Student: The binder covers a patch made mostly of loops and strands on a flavin reductase-like protein from Eubacteriales. It is a 74-residue minibinder, and these are the sequences.

Target: MNYDGLSKLGYGVYLVGAPDGKGGGNALLANLVMQVSSEPLMACVCIGKENLTHDQIAAAGKFNISVVGEMADMEFLQLFGFSSGRDTDKLAQTENRDYNGFPTVVQNCVALLECEVTGQTDCGASTVYFANVLSTRTLAPGKAMTSAYYHDVMEGKASQKAPAWAARYEK

Starting binder: GKTEAEKVIELIKKRDPDVPQKLLDAFKLVMESPSKATEEEADLAIEAAQIVADLVSKDFLKKFSKLVFKVWQQ

Predicted complex (target, then binder):
Amino acid sequence: MNYDGLSKLGYGVYLVGAPDGKGGGNALLANLVMQVSSEPLMACVCIGKENLTHDQIAAAGKFNISVVGEMADMEFLQLFGFSSGRDTDKLAQTENRDYNGFPTVVQNCVALLECEVTGQTDCGASTVYFANVLSTRTLAPGKAMTSAYYHDVMEGKASQKAPAWAARYEK
Amino acid sequence: GKTEAEKVIELIKKRDPDVPQKLLDAFKLVMESPSKATEEEADLAIEAAQIVADLVSKDFLKKFSKLVFKVWQQ
């Protein structure tokens, strides 16, 4: 199958956070985030079942979305982009603050959404979590990062590799 | 010379001559004395900085965001 068409879908760049079950928080770099309703105010996230964050959202019934800004560099993104082999306290090494009852990344992010899960749908390798957006707030000035910005500006400077969403489908 | 806060305030006023003074005052406070700012003043400072976010460097945006974080830590 030719997967090139899927690389044409546009995405933002987000950190999806959840309680870690130990009194702290965890975060996953993700692209599959969108608003799904204006009334009631709702969003969804699509999280691969292999990610610890998937199970943490399922257990907690809540998550936060930190919208990554263009001020983030590759080193910051790479801290969250690889789940295996990472130290347990990577979030604690970032500027973070409690939202929705757990520590949430605010560093290099322009906005934050606090979300309460209302339902989920099994999508095979992933789960889509639907949620009420309980609050939104601006965290910093600047532009939200897009997958296109990541690919065309950041990857072009450091690497010619595809964005994380393309690599997901190539494996 | 002018401080970094004063230089950015000039850019803000040039782009939006009608900007409320409370936004500029909050921006200067967060830039120069974040330990004295409230969370409401940090929100106003962010609103002020957003007016010229496309004209300032990414290093400035990161620096400013760290100052806002200092406000939140108190």
């Amino acid at each position: 199958m030719n997967y090139d068409g899927l690389s044409k879908l546009g995405y933002g760049v987000y950190l999806v956070g959840a309680p870690d079950g130990k009194g702290g928080g965890n975060a996953l770099l993700a692209n599959l985030v969108m608003q799904v309703s204006s009334e009631p105010l709702m969003a969804c996230v699509c999280i691969g079942k292999e990610n610890l964050t998937h199970d943490q959202i399922a257990a907690a019934g809540k998550f936060n979305i930190s919208v990554v800004g263009e001020m983030a560099d590759m080193e910051f993104l790479q801290l969250f982009g690889f789940s295996s082999g990472r130290d347990t306290d990577k979030l604690a090494q970032t500027e973070n603050r409690d939202y929705n009852g757990f520590p949430t990344v605010v560093q290099n992010c322009v906005a934050l959404l606090e979300c309460e899960v209302t339902g989920q749908t099994d999508c095979g390798a992933s789960t889509v979590y639907f949620a009420n957006v309980l609050s939104t707030r601006t965290l910093a000035p600047g532009k939200a990062m897009t997958s296109a910005y990541y690919h065309d500006v950041m990857e072009g400077k450091a690497s010619q590799k595809a964005p994380a969403w393309a690599a997901r489908y190539e494996k | 010379g002018k401080t970094e806060a004063e230089k950015v305030i000039e850019l803000i006023k040039k782009r939006d001559p009608d900007v409320p003074q409370k936004l500029l005052d909050a921006f200067k406070l967060v830039m120069e004395s974040p330990s004295k700012a409230t969370e409401e003043e940090a929100d106003l400072a962010i609103e002020a900085a957003q007016i010229v976010a496309d004209l300032v460097s990414k290093d400035f945006l990161k620096k400013f965001s760290k100052l806002v974080f200092k406000v939140w830590q108190q």

How do the two meet?

Tutor: The binder's third and fourth helices lie across three parts of the target: the loop from E70 to D73, the stretch from E95 to R97 with nearby V106, and the segment from L139 to G142. All structures here are computed, and each outcome comes from a model's assessment of the interface rather than an experiment.

Student: The starting design is our running best. What happens with K to N at position 58 and L to A at position 61, both in helix 4?

Tutor: The pair is predicted to be neutral, so neither is kept. N58 retains the lysine's contacts with target E70 and M71 and adds a hydrogen bond to the E70 backbone. Residue 61 shifts from target P141 to M71. Helix 3 also rearranges its contacts, with binder Q50 letting go and A53 hydrogen bonding to target G142. Gains and losses may cancel.

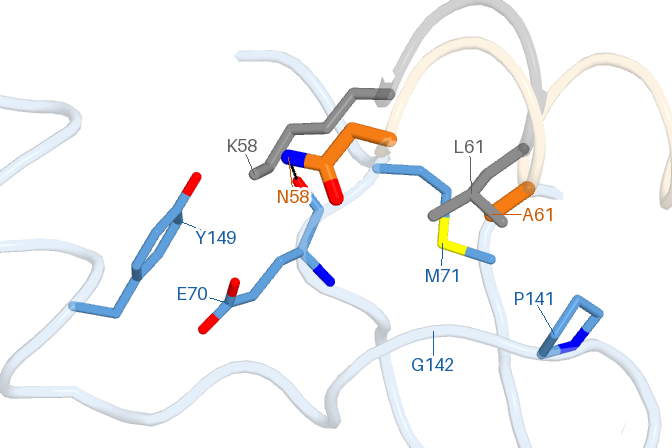
K to N at position 58 and L to A at position 61 near target E70, M71 and P141, with old side chains gray, new ones orange and target residues blue. Here and below, any dashes link polar atoms that lie close in one sampled model; the text goes by what most predictions agree on, which may be fewer bonds.

Student: What about E to L at position 39 with A to V at position 49, in helix 3?

Tutor: Predicted binding is much weaker. Binder E39 forms a salt bridge with target R97, which uncharged leucine cannot replace. V49 rests on target P141 as the alanine does. I suspect the lost charge pair, though this variant cannot separate the mutations.

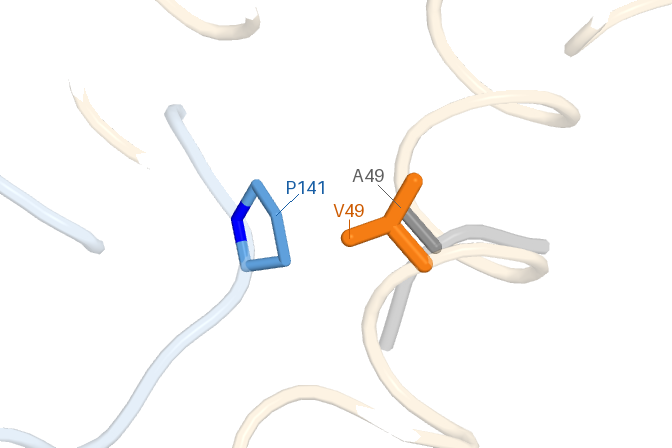
A to V at position 49, beside target P141.

Student: And F to H at position 69, in helix 4?

Tutor: That is a poorer predicted binder. The phenylalanine lies against target E95, N96 and V106. Histidine hydrogen bonds to E95 and still touches V106, but loses N96. A smaller, more polar ring probably covers this patch less well.

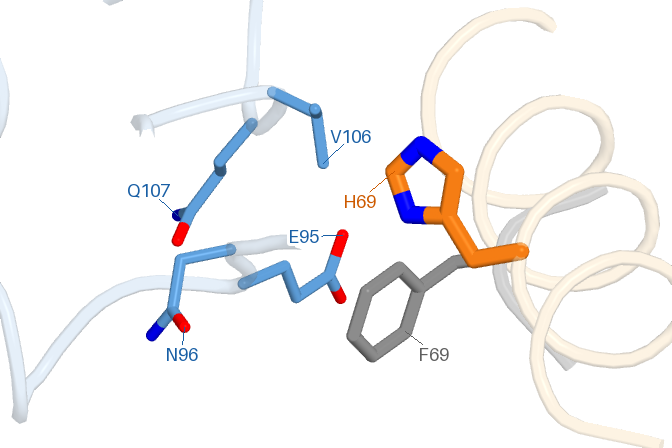
F to H at position 69, with target E95, N96 and V106.

Student: How does E to P at position 39 fare?

Tutor: It is predicted to destabilize the complex. The salt bridge to target R97 disappears, and proline finds no lasting partner. Binder F69 now touches R97, but apparently that does not make up for the missing acid.

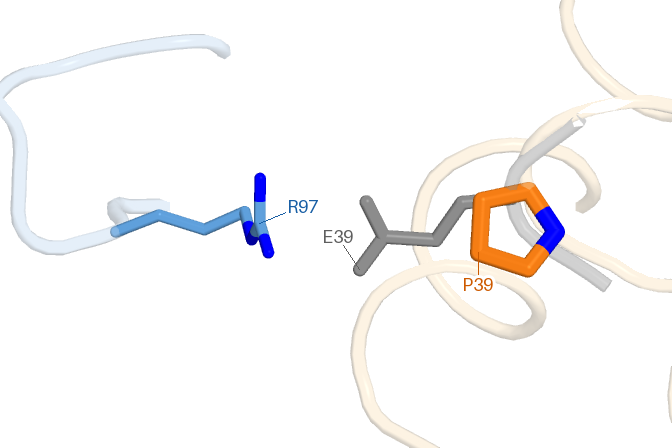
E to P at position 39, near target R97.

Student: Suppose we combine A to L at position 53, in helix 3, with F to Y at position 69.

Tutor: The combination is predicted to be strongly deleterious. L53 extends the alanine's contact from target P141 to G142 as well. Y69 stays on target E95 and V106 and hydrogen bonds to the N96 backbone, while binder K58 loses target M71. These modest changes do not readily explain so large a drop.

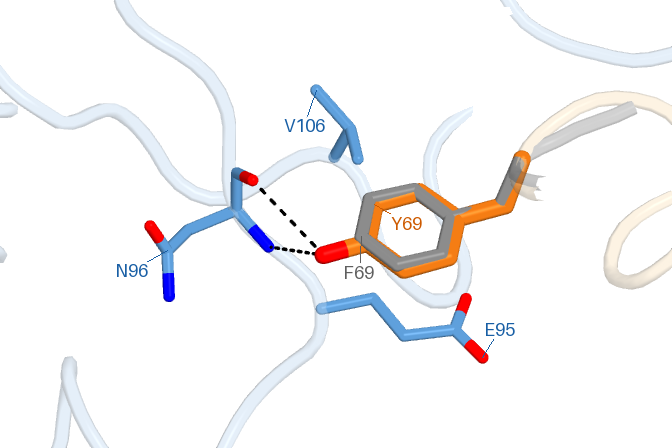
F to Y at position 69, with target E95, N96 and V106.

Student: What of K to N at position 66 with F to R at position 69, both in helix 4?

Tutor: Predicted binding is far weaker, and the model cannot place the binder reliably. In the running best, K66 forms a salt bridge with target E95 while F69 lies against that same residue. Removing both the lysine and the ring plausibly undoes this part of the interface.

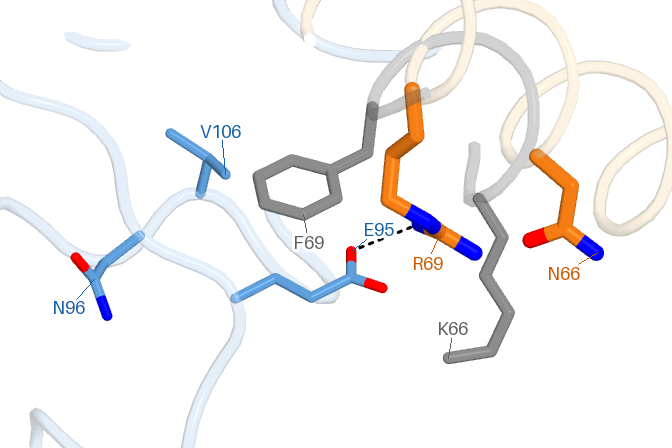
K to N at position 66 and F to R at position 69, near target E95, N96 and V106.

Student: Next comes E to D at position 41, in helix 3, with F to Y at position 69.

Tutor: This variant is a poorer predicted binder. Residue 41 has no consistent target contact in either form. Y69 keeps target E95 but leaves N96 and V106 for Q107 and the backbone of N108. Binder K66 loses its salt bridge, and K58 loses target M71. The hydroxyl may draw the ring out of place, although tyrosine is not tested alone.

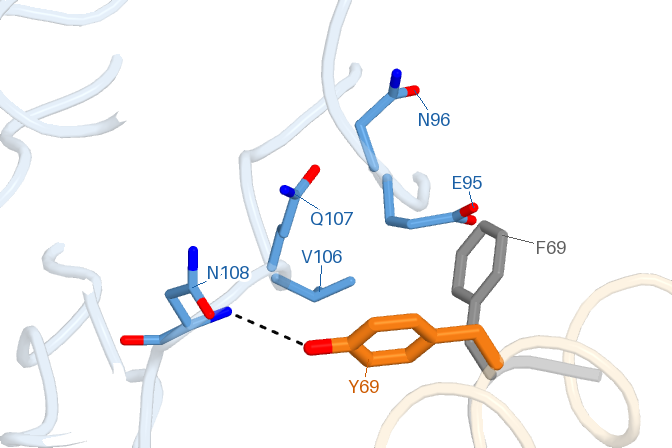
F to Y at position 69, with target E95, V106, Q107 and N108.

Student: What does E to L at position 39 do by itself?

Tutor: It is predicted to destabilize the complex greatly. Leucine gives up the salt bridge to target R97 and gains nothing steady in return. So this mutation suffices for a large loss without the valine at 49. Why it costs more than proline is unclear.

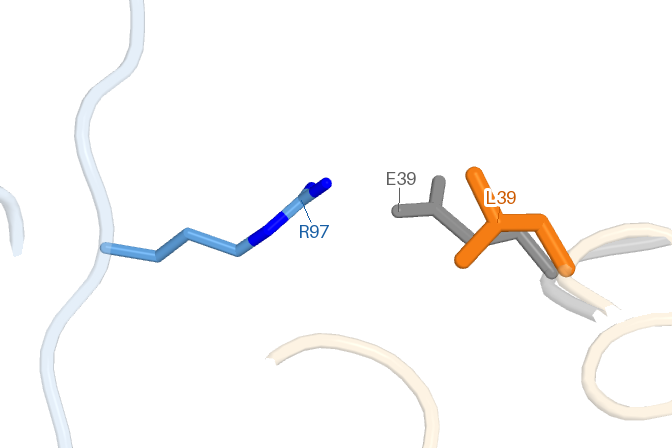
E to L at position 39, near target R97.

Student: And K to R at position 66?

Tutor: Predicted binding is essentially unchanged, and lysine stays. Arginine keeps the positive charge but only grazes target E95, where lysine makes a salt bridge. That particular bridge therefore seems dispensable, at least with a positive residue still nearby.

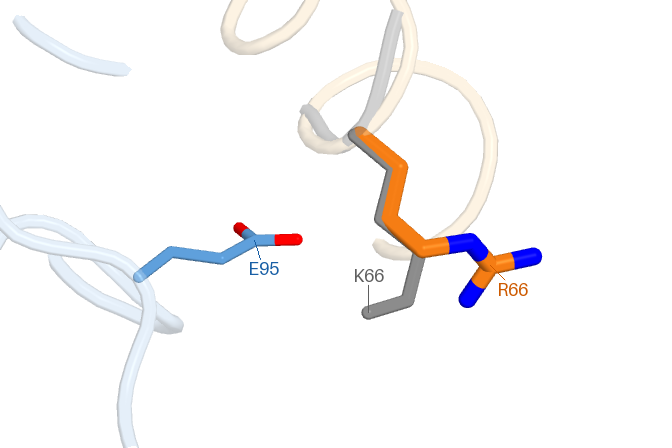
K to R at position 66, beside target E95.

Student: How about F to L at position 69?

Tutor: The result is a much poorer predicted binder, with no dependable arrangement on the target. Leucine is hydrophobic too, but lacks the flat face that phenylalanine presents to target E95, N96 and V106. Since histidine costs less, ring shape seems to matter beyond hydrophobicity.

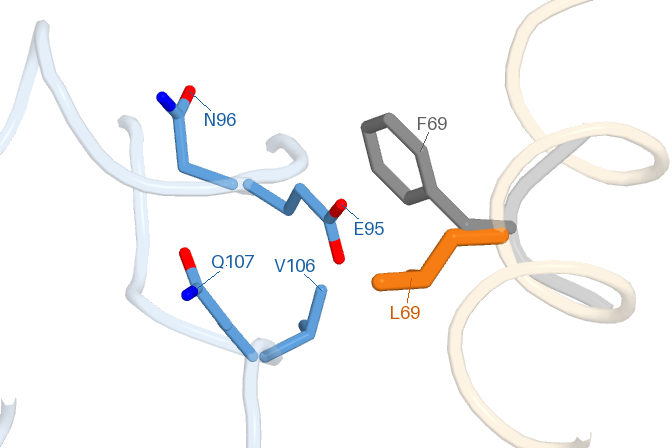
F to L at position 69, near target E95, N96 and V106.

Student: What follows from K to R at position 62, in helix 4?

Tutor: Predicted binding is stronger, and this variant becomes the running best. Lysine touches target M71 and forms a salt bridge with D73. Arginine gives up that bridge, stays against M71 and hydrogen bonds to its backbone. Its guanidinium group is a versatile donor, and gripping the loop's backbone may be worth more here than the charge pair.

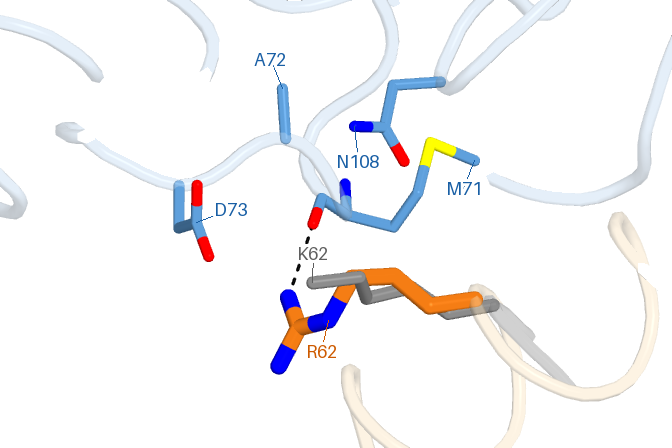
K to R at position 62, with target M71, A72 and D73.

Student: With R62 in place, what about K to Y at position 66 and F to H at position 69?

Tutor: Together they are predicted to be deleterious. Y66 leans on target E95 without the lysine's salt bridge. H69 keeps the phenylalanine's contacts with target E95 and V106 and adds a hydrogen bond to E95. Histidine alone weakens predicted binding in the starting design, so the tyrosine need not be responsible.

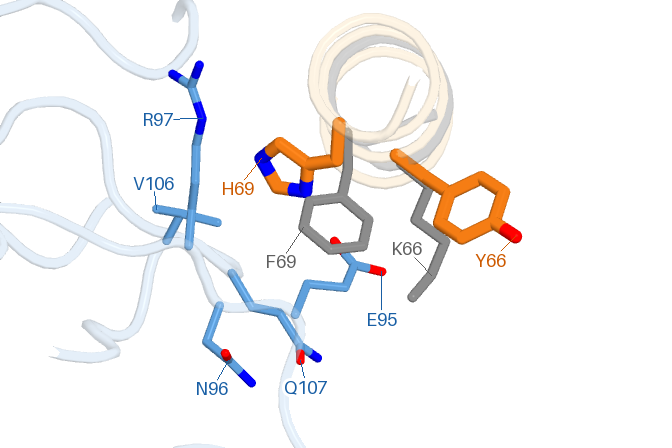
K to Y at position 66 and F to H at position 69, with target E95 and V106.

Student: And F to L at both positions 64 and 69, in helix 4?

Tutor: Predicted binding is much weaker, and the binder's placement becomes uncertain. The variant removes the ring of F64 from target P141 and that of F69 from E95 and V106. Aromatic rings often stack well on proline, but leucine at 69 is so costly alone that we learn little about 64.

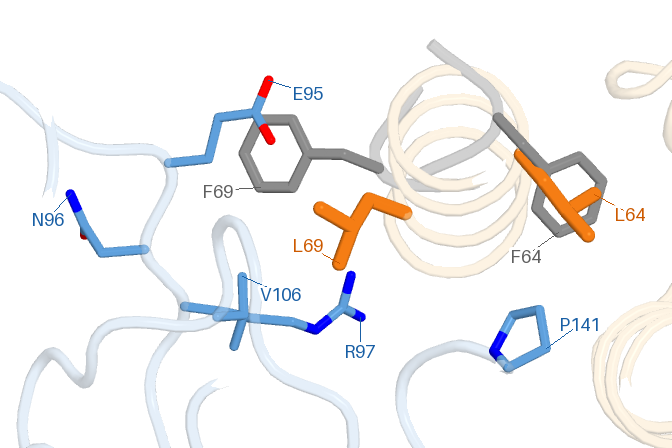
F to L at positions 64 and 69, near target E95, V106 and P141.

Student: Now take K to N at position 58 with L to I at position 61.

Tutor: This pair is predicted to stabilize the complex, and both mutations join R62 in the running best. In the R62 design, K58 has a salt bridge with target E70. Asparagine trades it for a hydrogen bond to the E70 backbone and still touches M71. Residue 61 moves from target P141 to M71, a flexible, nonpolar partner suited to isoleucine.

Student: How does that compare with the earlier pair containing alanine?

Tutor: That pair, predicted to be neutral, makes similar contacts at these positions. Isoleucine may cover target M71 more fully, but R62 is also present now, so no single mutation can take the credit.

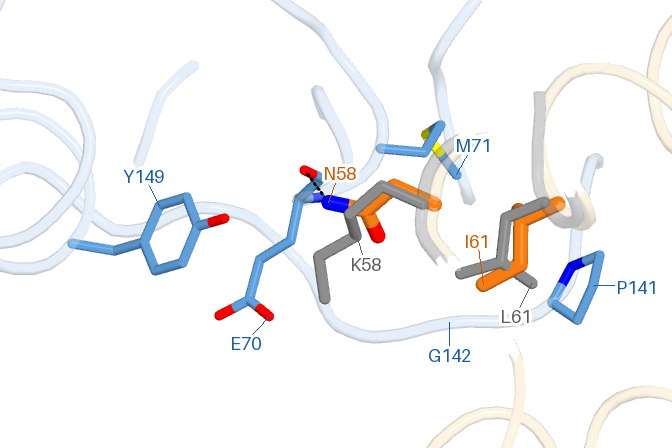
K to N at position 58 and L to I at position 61, with target E70, M71 and P141.

Student: From there, what happens with A to F at position 49 and F to L at position 69?

Tutor: The variant is predicted to be highly deleterious. F49 touches target P141 like the alanine, reaching no new partner. L69 holds only target E95, losing N96 and V106. That fits the other leucine variants at 69, and a ring at 49 does not rescue it.

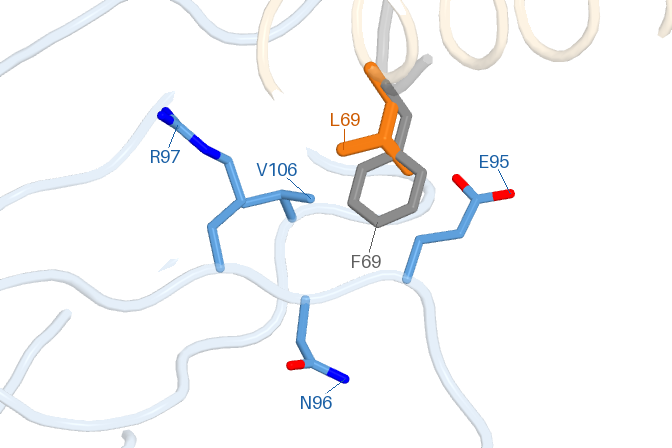
F to L at position 69, near target E95, N96 and V106.

Student: What about A to Y at position 49 with F to Y at position 69?

Tutor: Predicted binding is weaker. Y49 stays on target P141, while Y69 again leaves N96 and V106 for Q107 and the N108 backbone. Binder N58 and Q73 gain hydrogen bonds to target Y149 and E95 respectively, but binder K66 loses its salt bridge. The added polar contacts may not repay the ring's displacement.

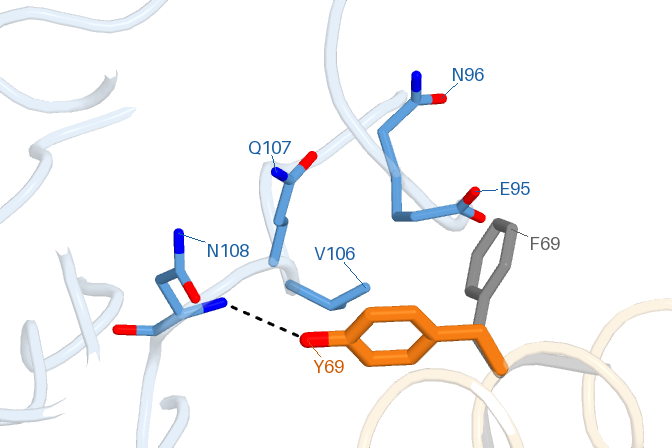
F to Y at position 69, with target E95, V106, Q107 and N108.

Student: And F to T at position 69 with W to Q at position 72, also in helix 4?

Tutor: That makes a far poorer predicted binder. Threonine only brushes target E95 and V106. The tryptophan spreads over target R97, V106 and L139, whereas glutamine offers just a backbone hydrogen bond with R97. Losing both rings probably uncovers the nonpolar patch around V106, though their shares cannot be separated.

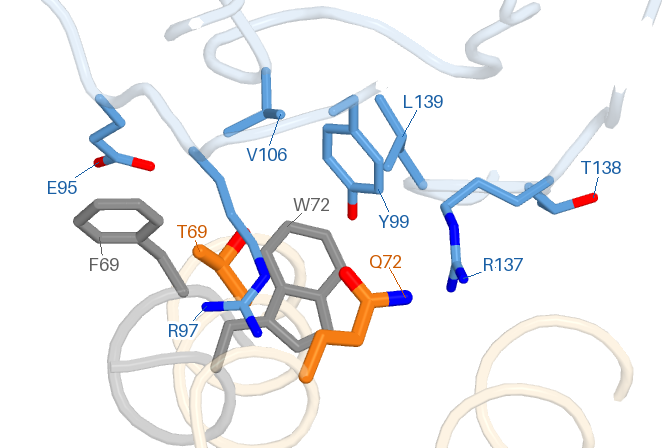
F to T at position 69 and W to Q at position 72, with target E95, R97, V106 and L139.

Student: How does E to I at position 39 do with S to I at position 65, in helix 4?

Tutor: They are predicted to destabilize the complex severely. I39 loses the salt bridge to target R97. Serine at 65 just skims target A140 and P141, while isoleucine presses on M71 and A140, and binder I46 loses P141. Crowding is possible, but the missing acid could be explanation enough.

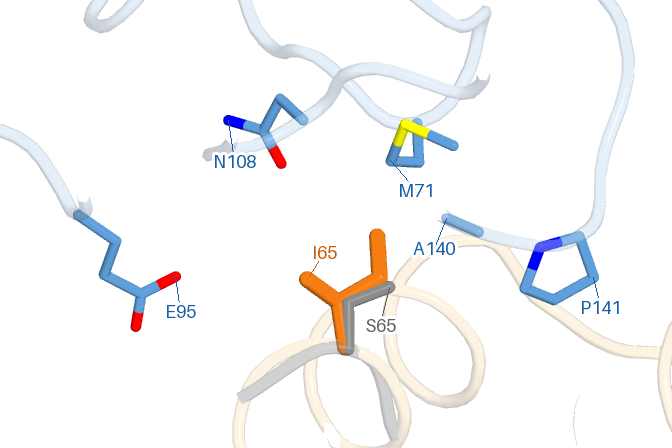
S to I at position 65, with target M71, A140 and P141.

Student: Which design comes out best overall?

Tutor: The one carrying K to N at position 58, L to I at position 61 and K to R at position 62. It is a better predicted binder than the start, and its interface is modelled with confidence.

Final binder: GKTEAEKVIELIKKRDPDVPQKLLDAFKLVMESPSKATEEEADLAIEAAQIVADLVSNDFIRKFSKLVFKVWQQ

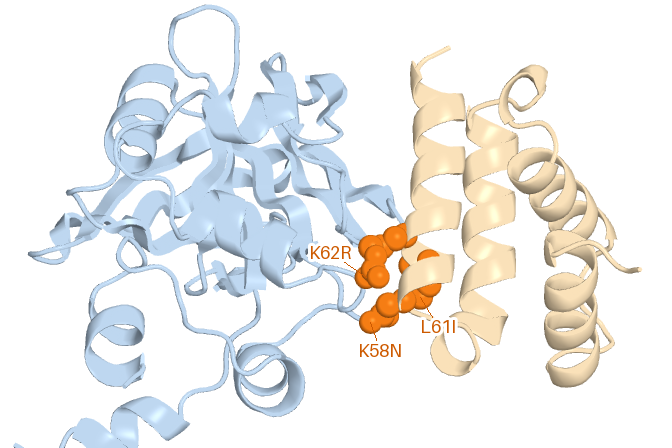
The whole final complex, with the target pale blue, the binder pale orange and side chains that differ from the start as orange spheres.

Student: So what does this target want from a binder?

Tutor: The predictions favor glutamate at binder position 39, opposite target R97, and phenylalanine at 69, against target E95, N96 and V106. Beside target E70 and M71, they favor backbone hydrogen bond donors, N58 and R62, together with nonpolar I61. Either lysine or arginine serves at 66.

The best design also keeps W72 over target R97, V106 and L139, and gathers I46, A49, Q50 and F64 around target P141, though none of these is tested alone.

The predictions argue against nonpolar residues at 39 and against every replacement tried at 69, especially those without a ring. Larger side chains at 49, 53 or 65 appear only alongside other mutations in poorer predicted binders, so nothing here recommends them.